# Nanobody mutations against a DUF736 domain-containing protein

Target, a DUF736 domain-containing protein: MKIGTFTKTDDGTFTGRIATLNLTADLIFQPAGDKTNDKAPDFRVVSANTNAECGAGWHEMSRNNKPYISVKIDDPSFAYPIWAALTRDDSGELSLYWDRPKAKRNDPSDTADQGETL

Starting nanobody: QVQLVESGGGVVQPGRSLRLSCAASGSDSYIIEMGWYRQAPGKQRELVASIFIPFGDTNYADSVKGRFTISRDNSKNTMYLQMNSLKPEDTAVYYCYADVYTASGGGYYSADTYWGQGTQVTVSS

Computed backbone of the complex, before any changes:
């Protein structure tokens, strides 16, 4: 599912918008600078509206040798993080793609630690 | 962690068809890419077909193009490989795989490949 459209600027920054039925957000993918290890993010994801850092991005390659940016976006109002892929579509447009996770999630009510609050 | 279970393998004559299924289960996992590898005796495991989940792009090995079709049921955790016009050289153990991303605290992520147990496909007269 296409959930957003982005533009790359000359400095390697991506800017764009997520627009779904219930989610609208203007985002900036800022290059993170020099990495200290290969697992560190290549990008910080920042809300253009609030300047809040809300995610991270990583350069990746599909098994069909198609480059994309793996993007994690999170917010305290989300039940789960959004994982998406930024890539060029057939028209050459930079589009953000998402699909619903298919694996069954762990049920928090299966734990025996439901109890006392302080 | 993701568990993958293949089914649909068997023994068939050349020119016949089989449909493999791969059911995925597990917790809190983002599957970015799924597909099929195969391994014939004495050979290296080779990519047969893949689907990039967010965009739906498919990829096929040259040896199976036009005969095999990968698909996914969006309402179920199931991926399929339709194998038509089977040849003796298609004889192998077929493994489904899933590439899965998770993020740990501190902004690091891990990308892991999960494998099924394999299902035998034998094409012989």
């Amino acid at each position: 599912m296409k959930i957003g459209t982005f533009t790359k600027t000359d400095d390697g920054t991506f800017t764009g918008r997520i627009a779904t039925l219930n989610l609208t957000a203007d985002l900036i993918f800022q290059p993170a600078g020099d990495k200290t290890n290969d697992k560190a993010p290549d990008f910080r994801v920042v809300s253009a509206n609030t300047n809040a850092e809300c995610g991270a991005g990583w350069h990746e390659m599909s098994r069909n040798n198609k480059p994309y940016i793996s993007v994690k976006i999170d917010d305290p109002s989300f039940a789960y993080p959004i994982w998406a892929a930024l890539t060029r579509d057939d028209s050459g447009e930079l589009s953000l793609y998402w699909d619903r996770p298919k694996a069954k999630r762990n049920d928090p009510s299966d734990t025996a630690d439901q109890g006392e609050t302080l | 962690q993701v568990q993958l279970v293949e089914s649909g393998g068997g023994v068939v004559q050349p020119g016949r068809s089989l449909r493999l299924s791969c059911a995925a289960s597990g917790s809190d996992s983002y599957i970015i890419e799924m597909g099929w590898y195969r391994q014939a005796p004495g050979k290296q495991r080779e990519l047969v077909a893949s689907i990039f989940i967010p965009f739906g792009d498919t990829n096929y090995a040259d040896s199976v193009k036009g005969r095999f079709t990968i698909s996914r049921d969006n309402s179920k955790n199931t991926m399929y490989l339709q194998m038509n016009s089977l040849k003796p050289e298609d004889t192998a153990v077929y493994y489904c795989y899933a590439d899965v991303y998770t993020a740990s605290g501190g902004g690091y992520y891990s990308a892991d490949t999960y494998w099924g147990q394999g299902t035998q496909v034998t094409v012989s007269s």

The structures here are computed models, and every effect on binding is a prediction rather than a measurement.

## CDR contacts along the target's strands and loops

S29D+A111K is predicted to boost binding and becomes the incumbent. In CDR3, A111 has no stable target contact, whereas the longer, positively charged K111 reaches target E60 and forms a salt bridge. In CDR1, S29 only grazes the target and D29 makes no lasting contact. The lysine is the likelier source of the gain, though neither mutation is tried alone.

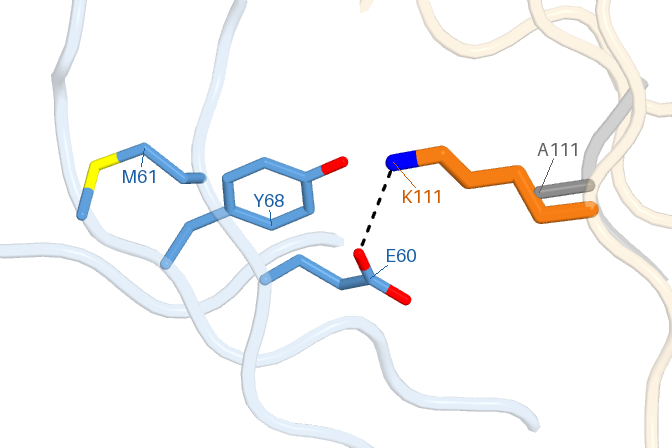
A111K near target E60, M61 and Y68, with the old side chain in gray, the new one in orange and target residues in blue. Each close-up shows one of several predicted models, with close polar atoms joined by dashes; the discussion ignores those that don't recur across predictions.

I53R+T113G is expected to reduce affinity and is dropped. In CDR2, R53 replaces isoleucine's packing against target D99 with a salt bridge, and hydrogen bonds to the backbone of target R100. In CDR3, glycine removes the hydrogen bond from T113 to target R63. That loss or added backbone flexibility may outweigh the new charge pair, but arginine could carry its own cost.

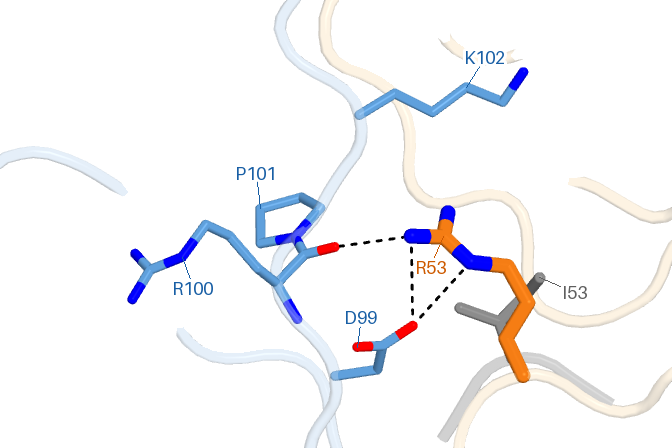
I53R beside target D99, R100, P101 and K102.

P54M is predicted to be neutral, so the incumbent keeps its CDR2 proline. P54 rests against target A85 and Y97, and methionine extends this patch to target W83 and A84. Other contacts lapse, including the salt bridge from binder K76 to target D99, which may offset the wider hydrophobic coverage.

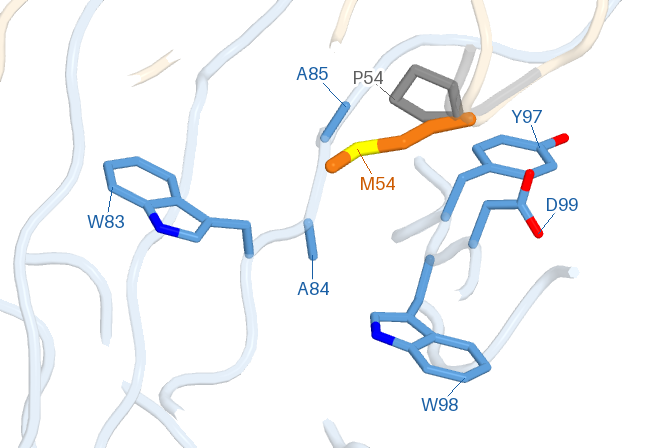
P54M among target W83, A84, A85 and Y97.

I53S+Y108G is expected to hurt and is not kept. Serine barely reaches target D99, where isoleucine packs. In CDR3, Y108 hydrogen bonds to target T36 and lies across target N37, K39, A40 and P41, all of which glycine gives up. Both mutations remove packing surface, a plausible cause that cannot be pinned on either one.

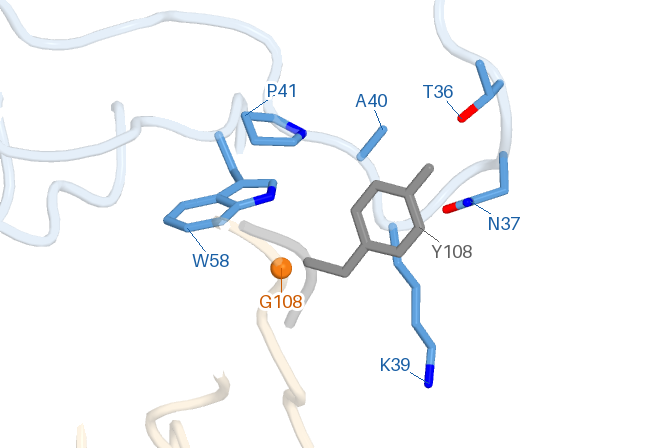
Y108G at the target loop bearing T36, N37, K39, A40 and P41.

Y30G+S110T is predicted to diminish binding, and the incumbent stands. In CDR1, Y30 lies against target W83 and P101, while glycine only brushes W83. In CDR3, T110 makes fuller contact with target K39 than serine does. The lost aromatic packing is the more obvious liability, although threonine may contribute.

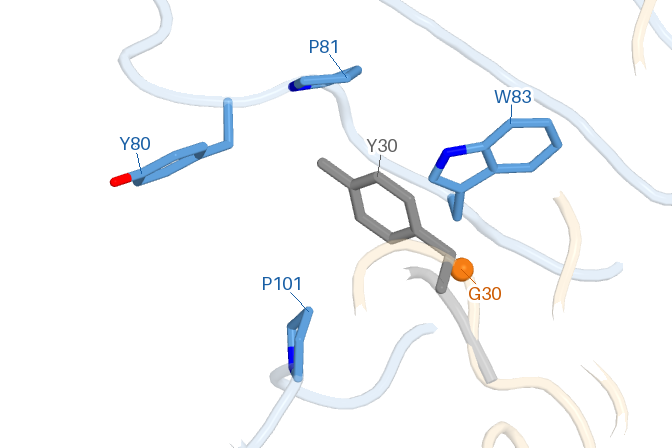
Y30G next to target Y80, P81, W83 and P101.

## Around target R63 and Y68

Binder D99R is predicted to be strongly deleterious and is discarded. This CDR3 aspartate forms a salt bridge with target R63, so the mutation would put one positive charge beside another. Repulsion is a reasonable inference, but the mutant has no reliable modeled pose in which to inspect it.

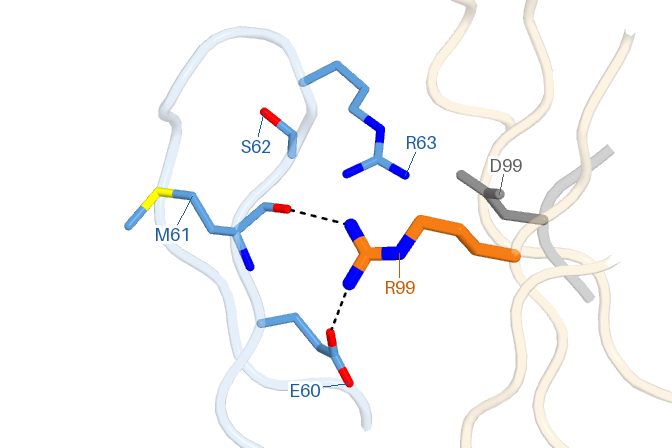
Binder D99R near target E60, M61, S62 and R63.

D99N+Y108E is expected to reduce affinity sharply and is also set aside. Asparagine keeps roughly the shape of binder D99 but lacks the charge that pairs with target R63. Glutamate removes the ring that covers the target loop around K39. The complex cannot be modeled with confidence, and either mutation or both could be responsible.

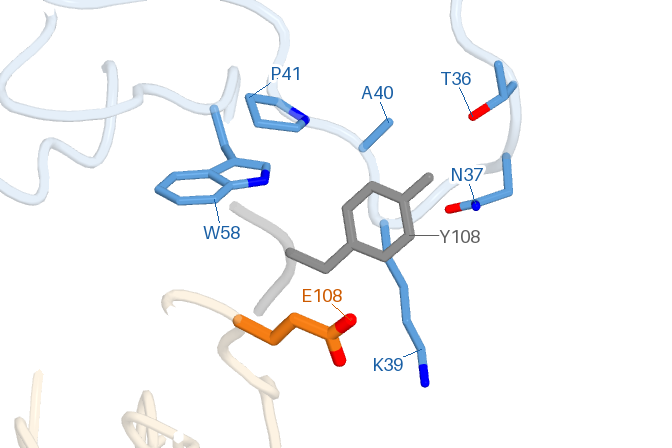
Y108E, laid onto the earlier design's pose, near target T36, N37, K39, A40 and P41.

I32V+T113D is expected to enhance affinity and becomes the incumbent. The smaller V32 in CDR1 preserves packing against target Y68, and binder K111 gains a hydrogen bond to that same tyrosine. D113 loses threonine's hydrogen bond to target R63 and only skims the arginine in this model. A negative charge nearby could still be favorable, but the contacts do not show which mutation matters.

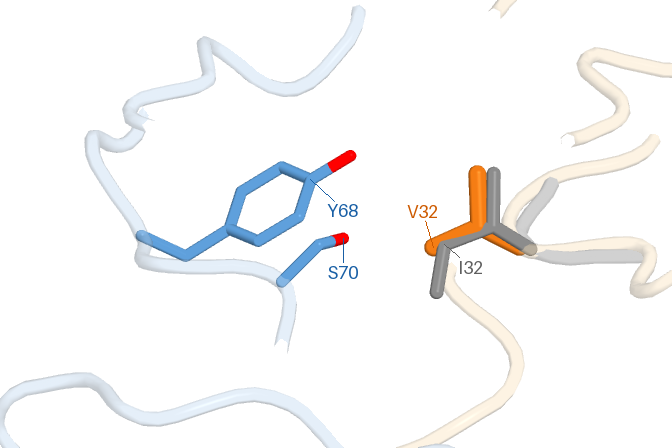
I32V beside target Y68 and S70.

I31Y+D99W is predicted to diminish binding severely and is rejected. In the incumbent, CDR1 I31 touches target K102 and binder D99 pairs with target R63. The mutant yields no trustworthy pose. Tyrosine's role is unresolved, but all three mutants lacking D99 fare alike, which suggests that the acid is an anchor.

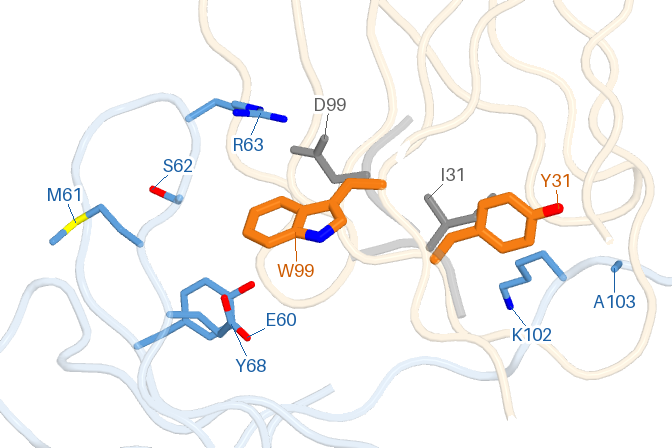
Binder D99W and I31Y, with target residues including R63, Y68, K102 and A103.

## The CDR2 tip and the CDR3 loop

F55Y is expected to help and is carried forward. The CDR2 ring keeps its packing against target Y97 and now also meets target D89. Elsewhere, binder L47 gains contact with target R63, and binder I53 with target D99. The hydroxyl may suit this partly polar edge, though no hydrogen bond from it is seen.

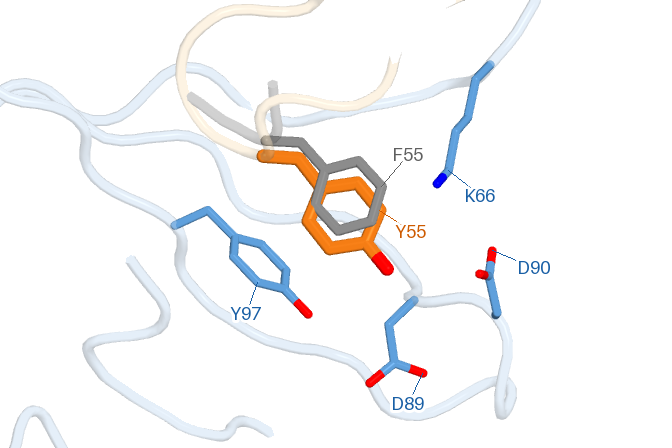
F55Y near target K66, D89, D90 and Y97.

P54I+Y101G is predicted to be deleterious and is not adopted. I54 retains proline's contacts with target A85 and Y97 and adds target W98. In CDR3, glycine loses Y101's hydrogen bonds to target E60 and S70 and its packing against target W83, and the binder shifts on the target. Since position 54 tolerates methionine, the missing side chain at 101 is the likelier cause.

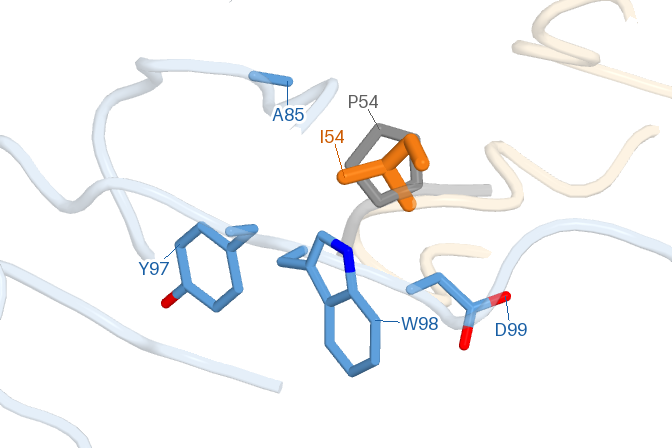
P54I among target A85, Y97, W98 and D99.

S110W is expected to hurt badly, so serine stays. Both side chains contact target K39, so the local contacts do not explain the drop. In the framework, binder S75 and K76 lose hydrogen bonds to the backbone of target A103 and R100, respectively. The bulky indole may disturb how the whole nanobody sits.

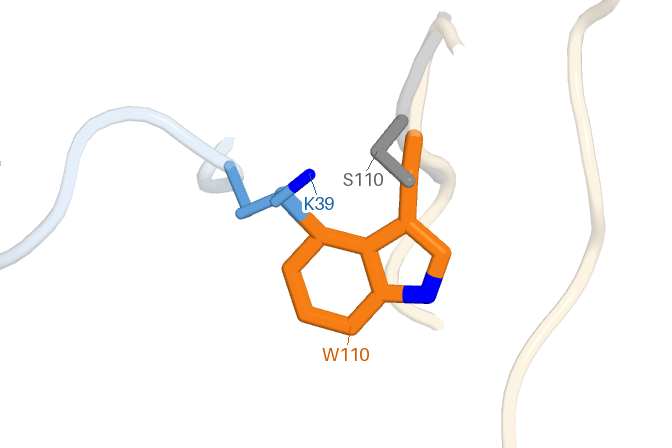
S110W beside target K39.

Y55N+Y101I is predicted to be beneficial and becomes the incumbent. N55 still meets target Y97 but no longer target D89. I101 keeps the packing against target W83 while giving up target E60 and S70. Binder Y109 picks up a hydrogen bond to target E60, and binder P54 forms a backbone hydrogen bond with target M1. The contrast with Y101G suggests that hydrophobic contact with W83 matters more at 101 than the hydroxyl does, although both mutants carry a second mutation.

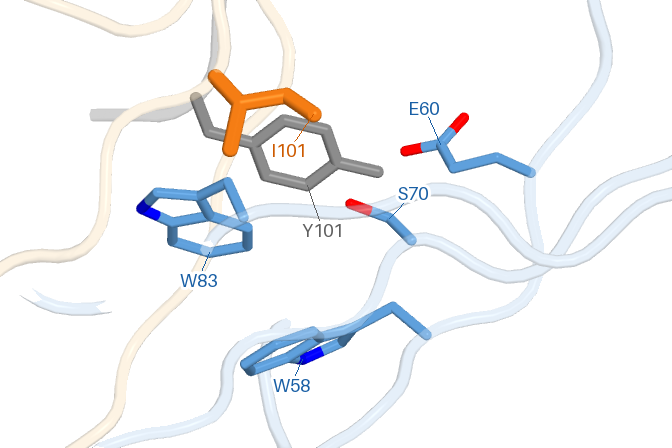
Y101I near target W58, E60, S70 and W83.

D57H is expected to leave affinity about the same, and the aspartate is retained. In the incumbent, this CDR2 residue has only marginal contact with target K66, and histidine finds no stable partner. The position appears to contribute little in this background.

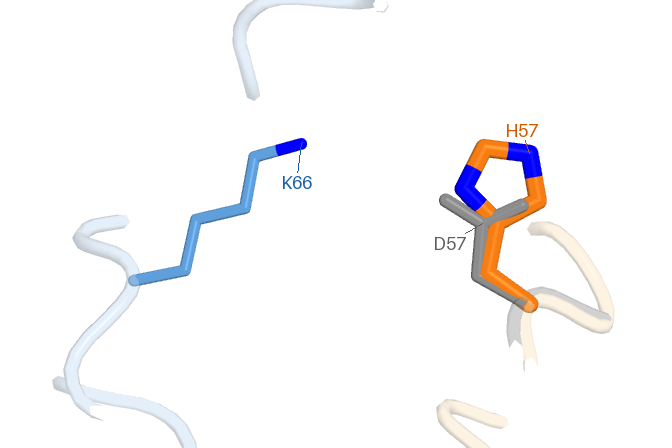
D57H near target K66.

N55I+G107F is expected to reduce affinity greatly and is not kept. I55 adds target K66 and T87 to its contact with target Y97. In CDR3, G107 lightly touches target K39, P41 and W58, whereas phenylalanine presses against target C54, G55, A56 and K72. Meanwhile, binder F52 loses target A85, binder P54 loses target M1 and Y97, and binder D57 approaches the like-charged target D90. The added bulk seems to unsettle CDR2, though either mutation could be the cause.

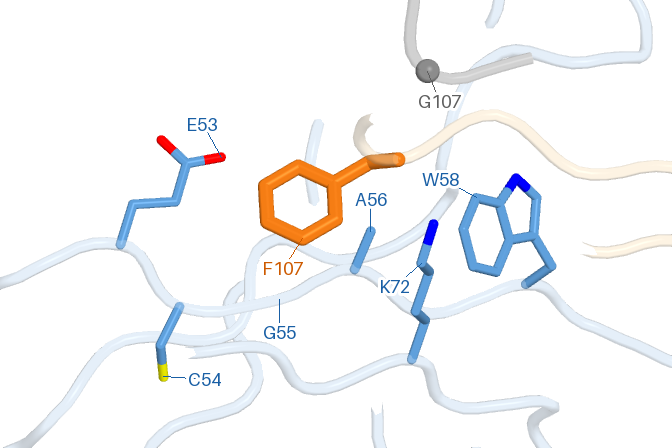
G107F among target C54, G55, A56, W58 and K72.

## The interface as a whole

The best design carries S29D+I32V+F55N+Y101I+A111K+T113D, with position 55 reaching asparagine by way of tyrosine. It is predicted to bind far better than the starting nanobody, and its interface is modeled with confidence.

Final nanobody: QVQLVESGGGVVQPGRSLRLSCAASGSDDYIVEMGWYRQAPGKQRELVASIFIPNGDTNYADSVKGRFTISRDNSKNTMYLQMNSLKPEDTAVYYCYADVITASGGGYYSKDDYWGQGTQVTVSS

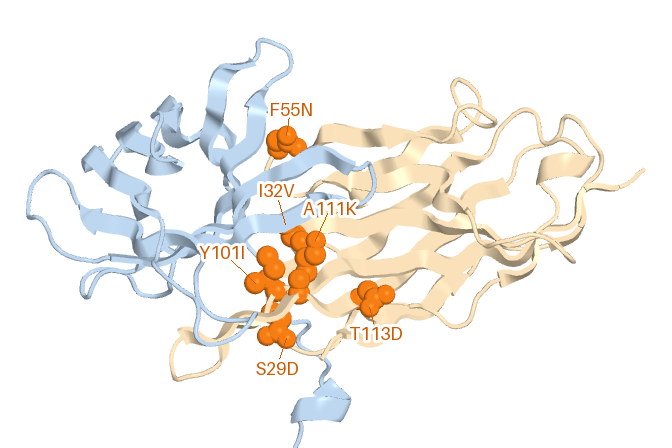
The final complex, with the target in pale blue, the binder in pale orange and side chains that differ from the start as orange spheres.

The predictions favor matching the target's charges at R63 and E60. The clearest preference is for aspartate at binder position 99, facing target R63. In the final model, binder D113 also forms a salt bridge with that arginine, and binder E33, Y37, L47 and Y97 surround it. Target E60 pairs with a lysine at 111 and hydrogen bonds to binder Y109.

They also favor keeping aromatic or aliphatic cover on the target's surface: binder Y30 and I101 against W83, V32 and F52 against Y68, I53 against D99, and Y108 against the K39 loop. Much of this evidence comes from paired mutations. Position 54 accepts proline or methionine over target A85 and Y97, and the favored designs place a polar tyrosine or asparagine at 55.

The changes to avoid, by these predictions, are removing the charge at binder 99, trimming contacting side chains to glycine, and placing a large aromatic residue at 110 or possibly 107. New contacts at a mutated position are a poor guide when established ones elsewhere are lost.